Interviewer: What is the target, and where does the binder sit on it?

Designer: It is a RelE family toxin from a type II toxin-antitoxin system of Sphingobacteriaceae. The binder, a nanobody, covers a helical face and the edge of a neighbouring strand. Every structure and effect on binding here comes from computation, not experiment.

Interviewer: The target sequence is: MNFEIEISEAFRKAAKSLAKKHPSFKKDLTEFLEILAEKPTSGTPLGGGLYKVRMSISSKGKGKSGGARVIICVIFKHGKILLADIYDKSDFDTVDEKRIIKNLRSEGFDI

The starting nanobody, numbered sequentially rather than by an antibody scheme, is: DVQLVESGGGLVQPGGSLRLSCAASESIEGINFLAWYRQGPGEQRELVAVIILGIFTYYADSVKGRFTISRDNAKNMVYLLMSNLRPEDTAVYYCNRGKASPWGQGTQVTVSS

Backbone model:
Amino acid sequence: MNFEIEISEAFRKAAKSLAKKHPSFKKDLTEFLEILAEKPTSGTPLGGGLYKVRMSISSKGKGKSGGARVIICVIFKHGKILLADIYDKSDFDTVDEKRIIKNLRSEGFDI
Amino acid sequence: DVQLVESGGGLVQPGGSLRLSCAASESIEGINFLAWYRQGPGEQRELVAVIILGIFTYYADSVKGRFTISRDNAKNMVYLLMSNLRPEDTAVYYCNRGKASPWGQGTQVTVSS
């Protein structure tokens, strides 16, 4: 099944910030998106239809273990993957799923 | 689905320039992954350049500084401007919105003296 990538504005802003911090970010995101489009359900379920997916940040010196976490919502009915949030693992330990869902709804996504 | 059709390939001398075009059948404004790939003789298809999320461009190391990807949403076009071409740039070039999408016929670029 071919999945189309959608993004939230929250994701867009977070991605811009990470790209400024990490020289490899654009390359790593490109590779991540290519894999995600083929295998959208490889992440850890968070509830509410959300998944947490690991992404490498190569300029941090380690493979995927020291990288970022991408929060996605997979919408199988429409063949879409919504990128809801992204963060550097070193900056955050936990995910507030209710806040992410509330933000997506405020941006007009029907989830 | 959006269909993507490549054109603009041809025979070019080393050091020359060429602009490839990719015509979309529908609006590309909402598409968050638009890329050029290439496949040389006996090689696997490789990413050359990409526009992602409407905010980033990324280039393979082999073409960085020589190739420029761009898009024109009003014309539903994606372009690849290739300059300072080398024999190793010889390939069939493909425009695609992701590896999971159907591939077009591509457009042949041949760099030869």

Do I31F, I52L, G54T and R97F together make the predicted binding firmer?

Designer: No, less firm in the prediction. Binder T54 gains a hydrogen bond to target R12, and F31 grazes target E4. But F97 cannot make the arginine's salt bridge to E4, and L52 keeps target L29 while losing L33. Those losses may outweigh the gains, and the starting design stays.

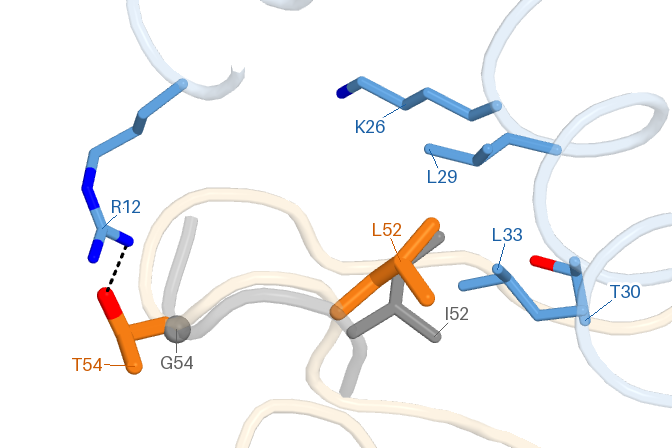
I52L and G54T near target R12, L29 and L33, with old side chains gray, new ones orange and target residues blue. Only one of the repeated predictions is pictured each time, with dashes for its possible hydrogen bonds; the text follows the consensus of the predictions, so the two can differ.

Interviewer: If Y58H and R97I were made, would modelled binding suffer?

Designer: Yes, it is predicted to suffer. In CDR2, H58 keeps the tyrosine's contacts with target K27 and T30 but loses K26. In CDR3, the uncharged I97 gives up the bridge to target E4. Either could be responsible, and neither is kept.

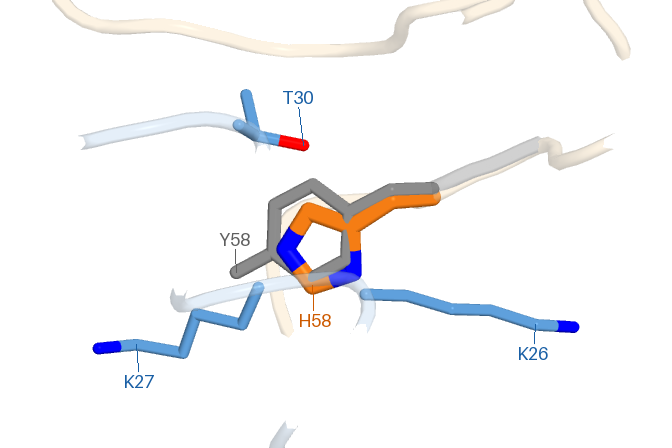
Y58H beside target K26, K27 and T30.

Interviewer: Tell me plainly whether I52W with R97N helps or harms.

Designer: It harms predicted binding badly, leaving no reliable pose. Binder I52 lies against target L29 and L33, where tryptophan may be too bulky, but the variant also removes the charge that pairs with target E4.

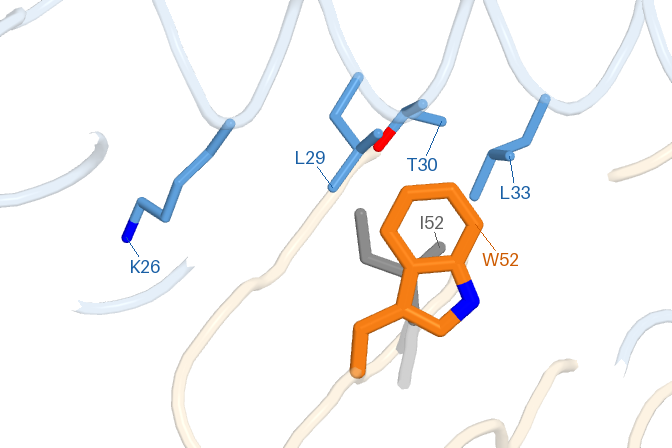
I52W near target L29, T30 and L33.

Interviewer: Is weaker binding expected from G98T and K99R in CDR3?

Designer: No, better binding is predicted. T98 rests against target A37, where glycine had no stable contact. The lysine only brushed target E34 and E38, whereas R99 lies along E34 and forms a salt bridge with it, as suits arginine's broad, charged tip. Either may contribute, and both go into the best design so far.

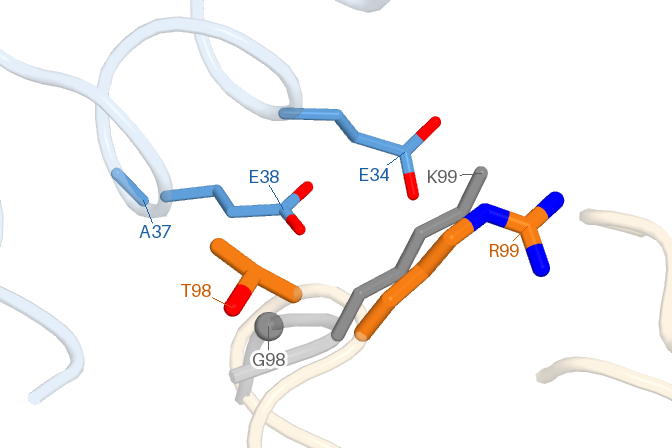
G98T and K99R with target E34, A37 and E38.

Interviewer: What is the expected outcome of Y58H alone on that design?

Designer: Likely improved, so it is carried forward. The smaller ring again keeps target K27 and T30 and loses K26, which doesn't explain the gain. It does suggest that R97I was the trouble in the earlier pair, although the background has changed.

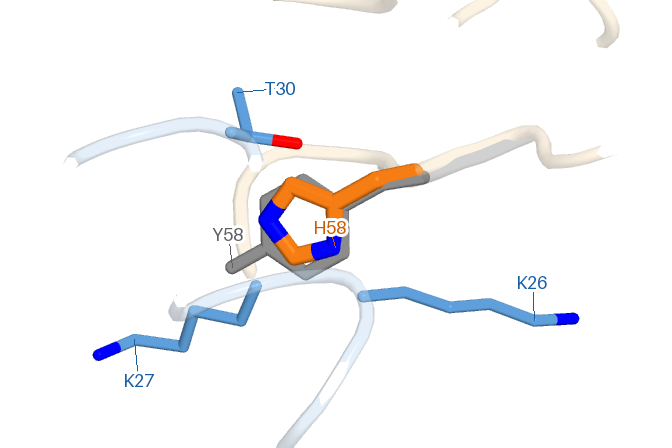
Y58H with target K26, K27 and T30.

Interviewer: I'm curious whether T98Q and A100S are predicted to leave the target held more firmly.

Designer: No, less firmly in the prediction. Q98 still meets target A37, but a backbone hydrogen bond to target N2 gives way to a bond with the backbone of F3. S100 makes only glancing contacts, and binder I55 loses target R12. No single cause stands out, and both mutations are dropped.

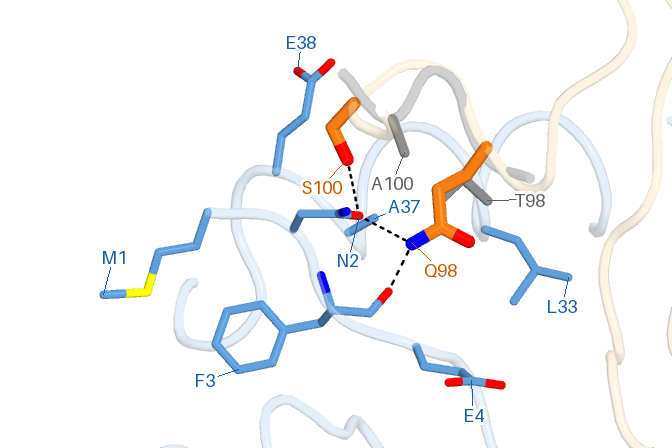
T98Q and A100S near target N2, F3 and A37.

Interviewer: Would computed binding suffer with R97D and T98F?

Designer: Yes, severely, by the prediction. D97 replaces the positive partner of target E4 with a like charge and makes no lasting contact. F98 sits on target L33 and E34 instead of A37. CDR1 rearranges too: binder N32 trades the backbone of target I5 for R12, and binder F33 leaves target T30 and E34 for I5. The disturbance seems to spread beyond CDR3.

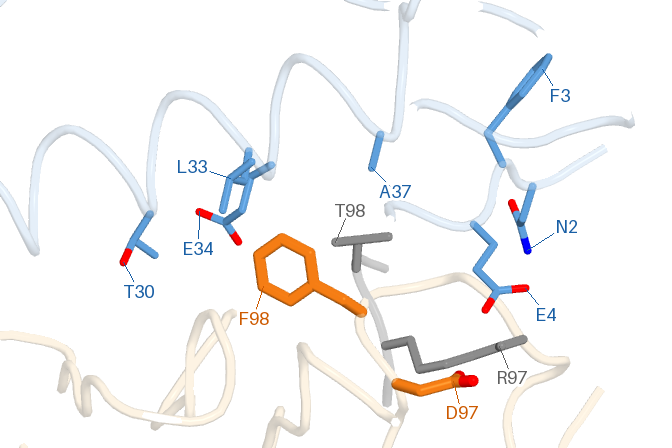
R97D and T98F near target E4, L33, E34 and A37.

Interviewer: Do L53F, I55E, R97H and R99F help or harm?

Designer: They are predicted to harm. In CDR2, F53 adds contact with target A15 but loses L29 and the backbone hydrogen bond to R12, while E55 forms a salt bridge with target K16. In CDR3, H97 loses target E4, and F99 touches target L33 and E34 with no charge to offer. One new salt bridge apparently cannot offset two lost ones and fewer CDR1 contacts.

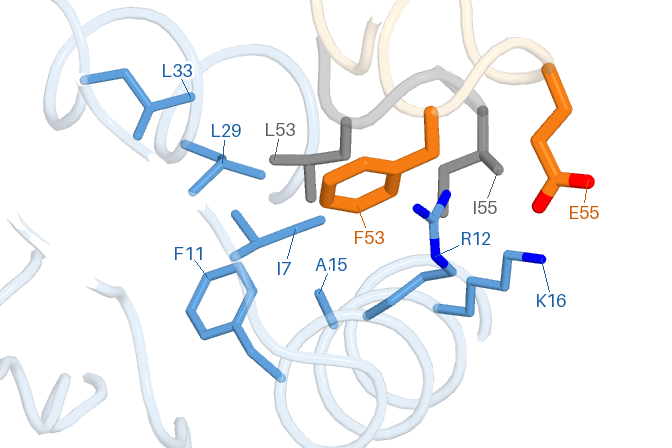
L53F and I55E near target I7, F11, R12, A15 and K16.

Interviewer: Is weaker binding predicted for I52G with R99M?

Designer: Yes, far weaker binding is predicted, and the model cannot place the binder with confidence. Glycine removes the side chain covering target L29 and L33, and methionine cannot form the salt bridge to target E34. Their shares can't be separated.

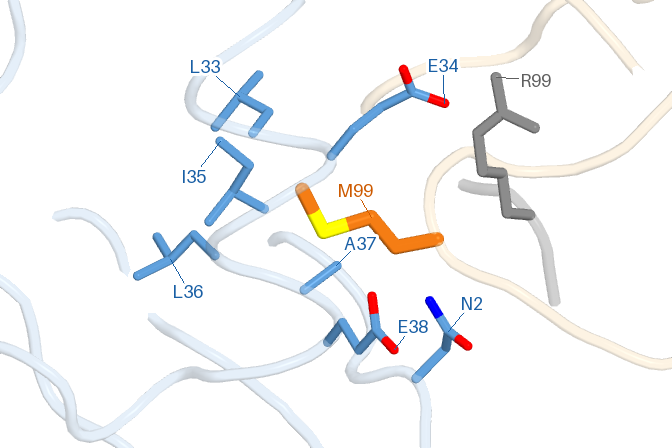
R99M near target E34, with the variant laid onto the earlier design's pose.

Interviewer: Give me the expected outcome of F56R.

Designer: Likely much impaired, with no dependable pose. This CDR2 phenylalanine lies among target A15, K16, A19, K26 and L29. Arginine would put a positive charge on a greasy patch flanked by lysines, a plausible reason for the loss.

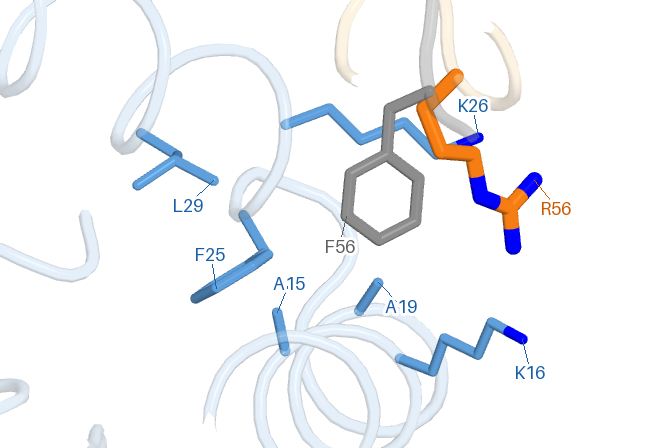
F56R near target A15, K16, A19, K26 and L29, with the variant laid onto the earlier design's pose.

Interviewer: As modelled, does V50H leave the target bound more firmly than the best design so far does?

Designer: No, much less firmly by the prediction, and the pose becomes uncertain. Binder V50, at the start of CDR2, sits against target T30. I infer that a larger, polar ring fits poorly in that space.

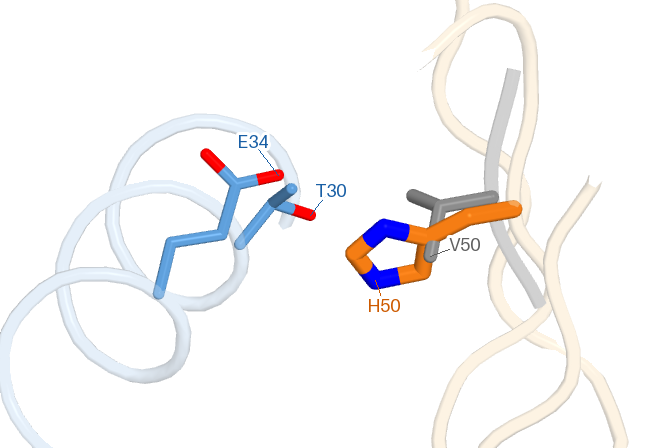
V50H beside target T30 and E34.

Interviewer: If I52L, L53E, T57I and A100S were made, would binding be expected to suffer?

Designer: No, predicted binding actually improves, and all four are kept. L52 holds target L29 and L33 and adds I7. E53 retains the backbone hydrogen bond to target R12 but gives up the leucine's contacts with I7, F11 and L29. Binder I55 now reaches target I7 and F11, so neighbouring side chains seem to cover the vacated surface.

Binder N32 gains a hydrogen bond to target R12, S100 meets target E38, and position 57 still only skims target K26. Some contacts go, including binder F56's with target A15 and A19. No one mutation can take the credit, and I52L and A100S both appeared earlier in variants predicted to be weaker.

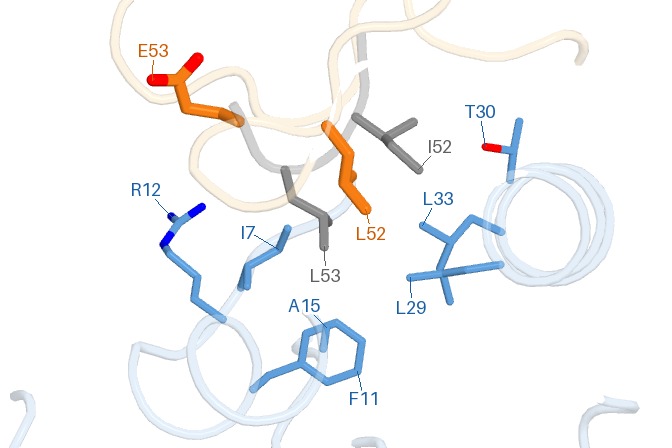
I52L and L53E near target I7, F11, R12, L29 and L33.

Interviewer: Plainly, do L52W and F56L help or harm?

Designer: They do great harm in the prediction, and no convincing pose emerges. Tryptophan may crowd target I7, L29 and L33, while leucine removes the binder's ring from target F25, K26 and L29. Either could be enough.

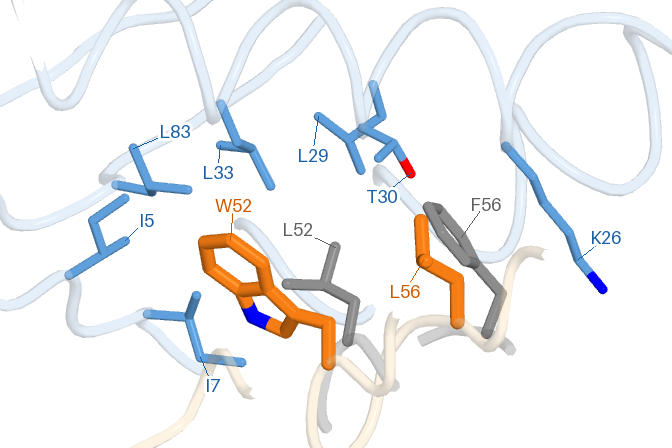
L52W and F56L near target I7, K26, L29 and L33.

Interviewer: Is the variant with N32M, I55S, F56H and T98S predicted to bind less well?

Designer: Yes, far less well in the prediction, with no trustworthy pose to inspect. Methionine lacks the amide with which binder N32 hydrogen-bonds to target I5 and R12. The other three offer less nonpolar surface to the target's helices, notably at binder I55, which spans target I7, F11, R12, A15 and K16.

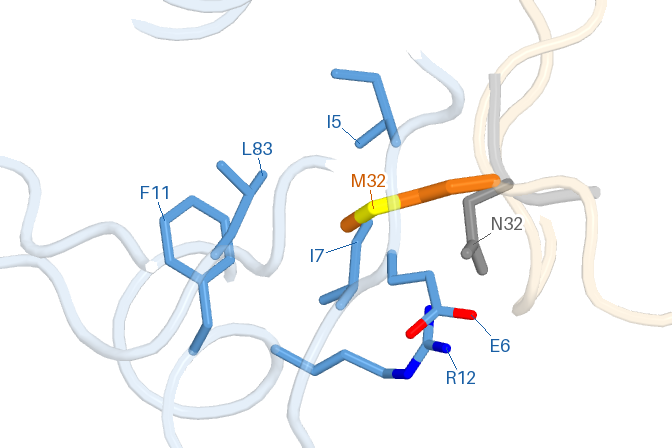
N32M near target I5, I7 and R12, with the variant laid onto the earlier design's pose.

Interviewer: What is expected of F56S relative to the best design so far?

Designer: Likely a large impairment. Serine keeps only target K26, losing F25 and L29. Binder L52 also lets go of target I7, and binder I55 of target K16. Since this mutation stands alone, it suggests that the ring both covers the helix and steadies the rest of CDR2.

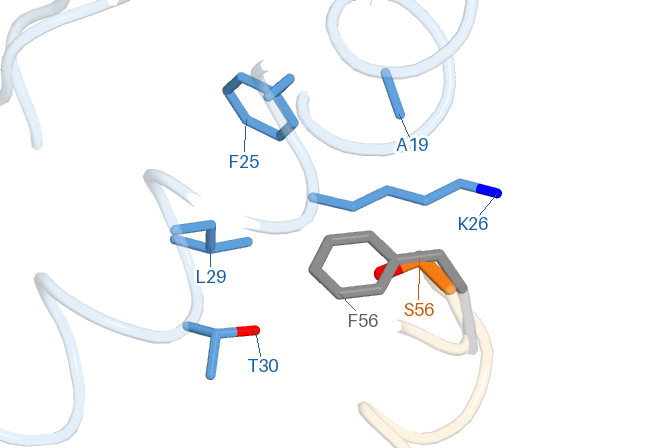
F56S with target F25, K26 and L29.

Interviewer: And do N32Q, G54Y, I55W and S101T give a firmer modelled hold?

Designer: No, a far weaker one is predicted. Q32 touches target E6 but loses the hydrogen bonds to I5 and R12. W55 keeps target R12, A15 and K16 but not I7 or F11. Y54 finds no stable partner, and T101, like the serine, just brushes target N2. Binder E53 gains a salt bridge with target R12, yet binder F33 and L52 lose contacts, suggesting that the added bulk unsettles the fit.

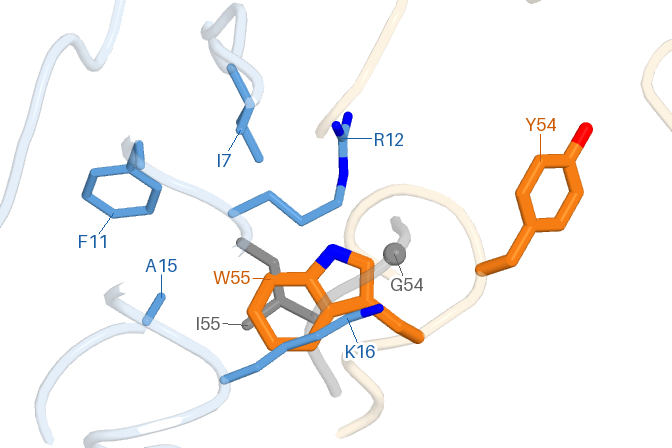
G54Y and I55W near target I7, F11, R12, A15 and K16.

Interviewer: Which design is best overall?

Designer: The one carrying I52L, L53E, T57I, Y58H, G98T, K99R and A100S. It is predicted to bind far better than the start, with a confidently modelled interface.

Its sequence is: DVQLVESGGGLVQPGGSLRLSCAASESIEGINFLAWYRQGPGEQRELVAVILEGIFIHYADSVKGRFTISRDNAKNMVYLLMSNLRPEDTAVYYCNRTRSSPWGQGTQVTVSS

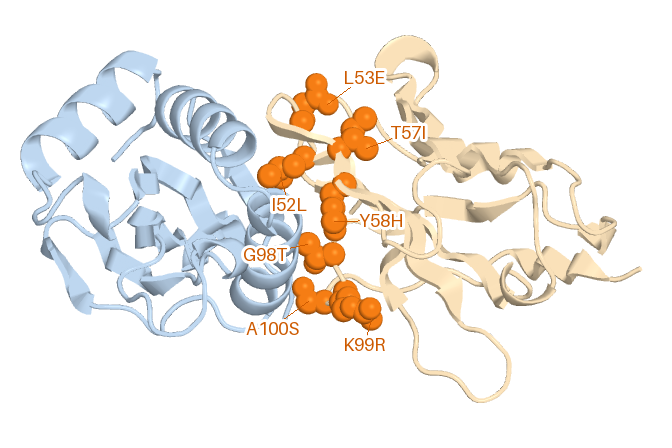
The final complex, with the target pale blue, the binder pale orange and side chains that differ from the start as orange spheres.

Interviewer: So what does this target want from a binder?

Designer: The predictions favor a nonpolar core with polar contacts around it. Binder F56 should stay aromatic and greasy against target F25, K26 and L29, and V50 compact against target T30. Mid-sized aliphatic side chains at binder 52 and 55 cover target I7, F11, L29 and L33, while binder F33 lies along target T30, L33 and E34.

Around that core, they favor binder N32 for hydrogen bonds to target I5 and R12, Y37 and R99 facing target E34, threonine at 98 against target A37, and histidine over tyrosine at 58. Binder R97 pairs with target E4, and every variant replacing it is predicted to be weaker, though it never changes alone.

The clearest things to avoid are arginine or serine at binder 56 and histidine at 50. With less certainty, because other mutations accompany them, avoid tryptophan or glycine at 52 and removing the CDR3 arginines that face the target's glutamates.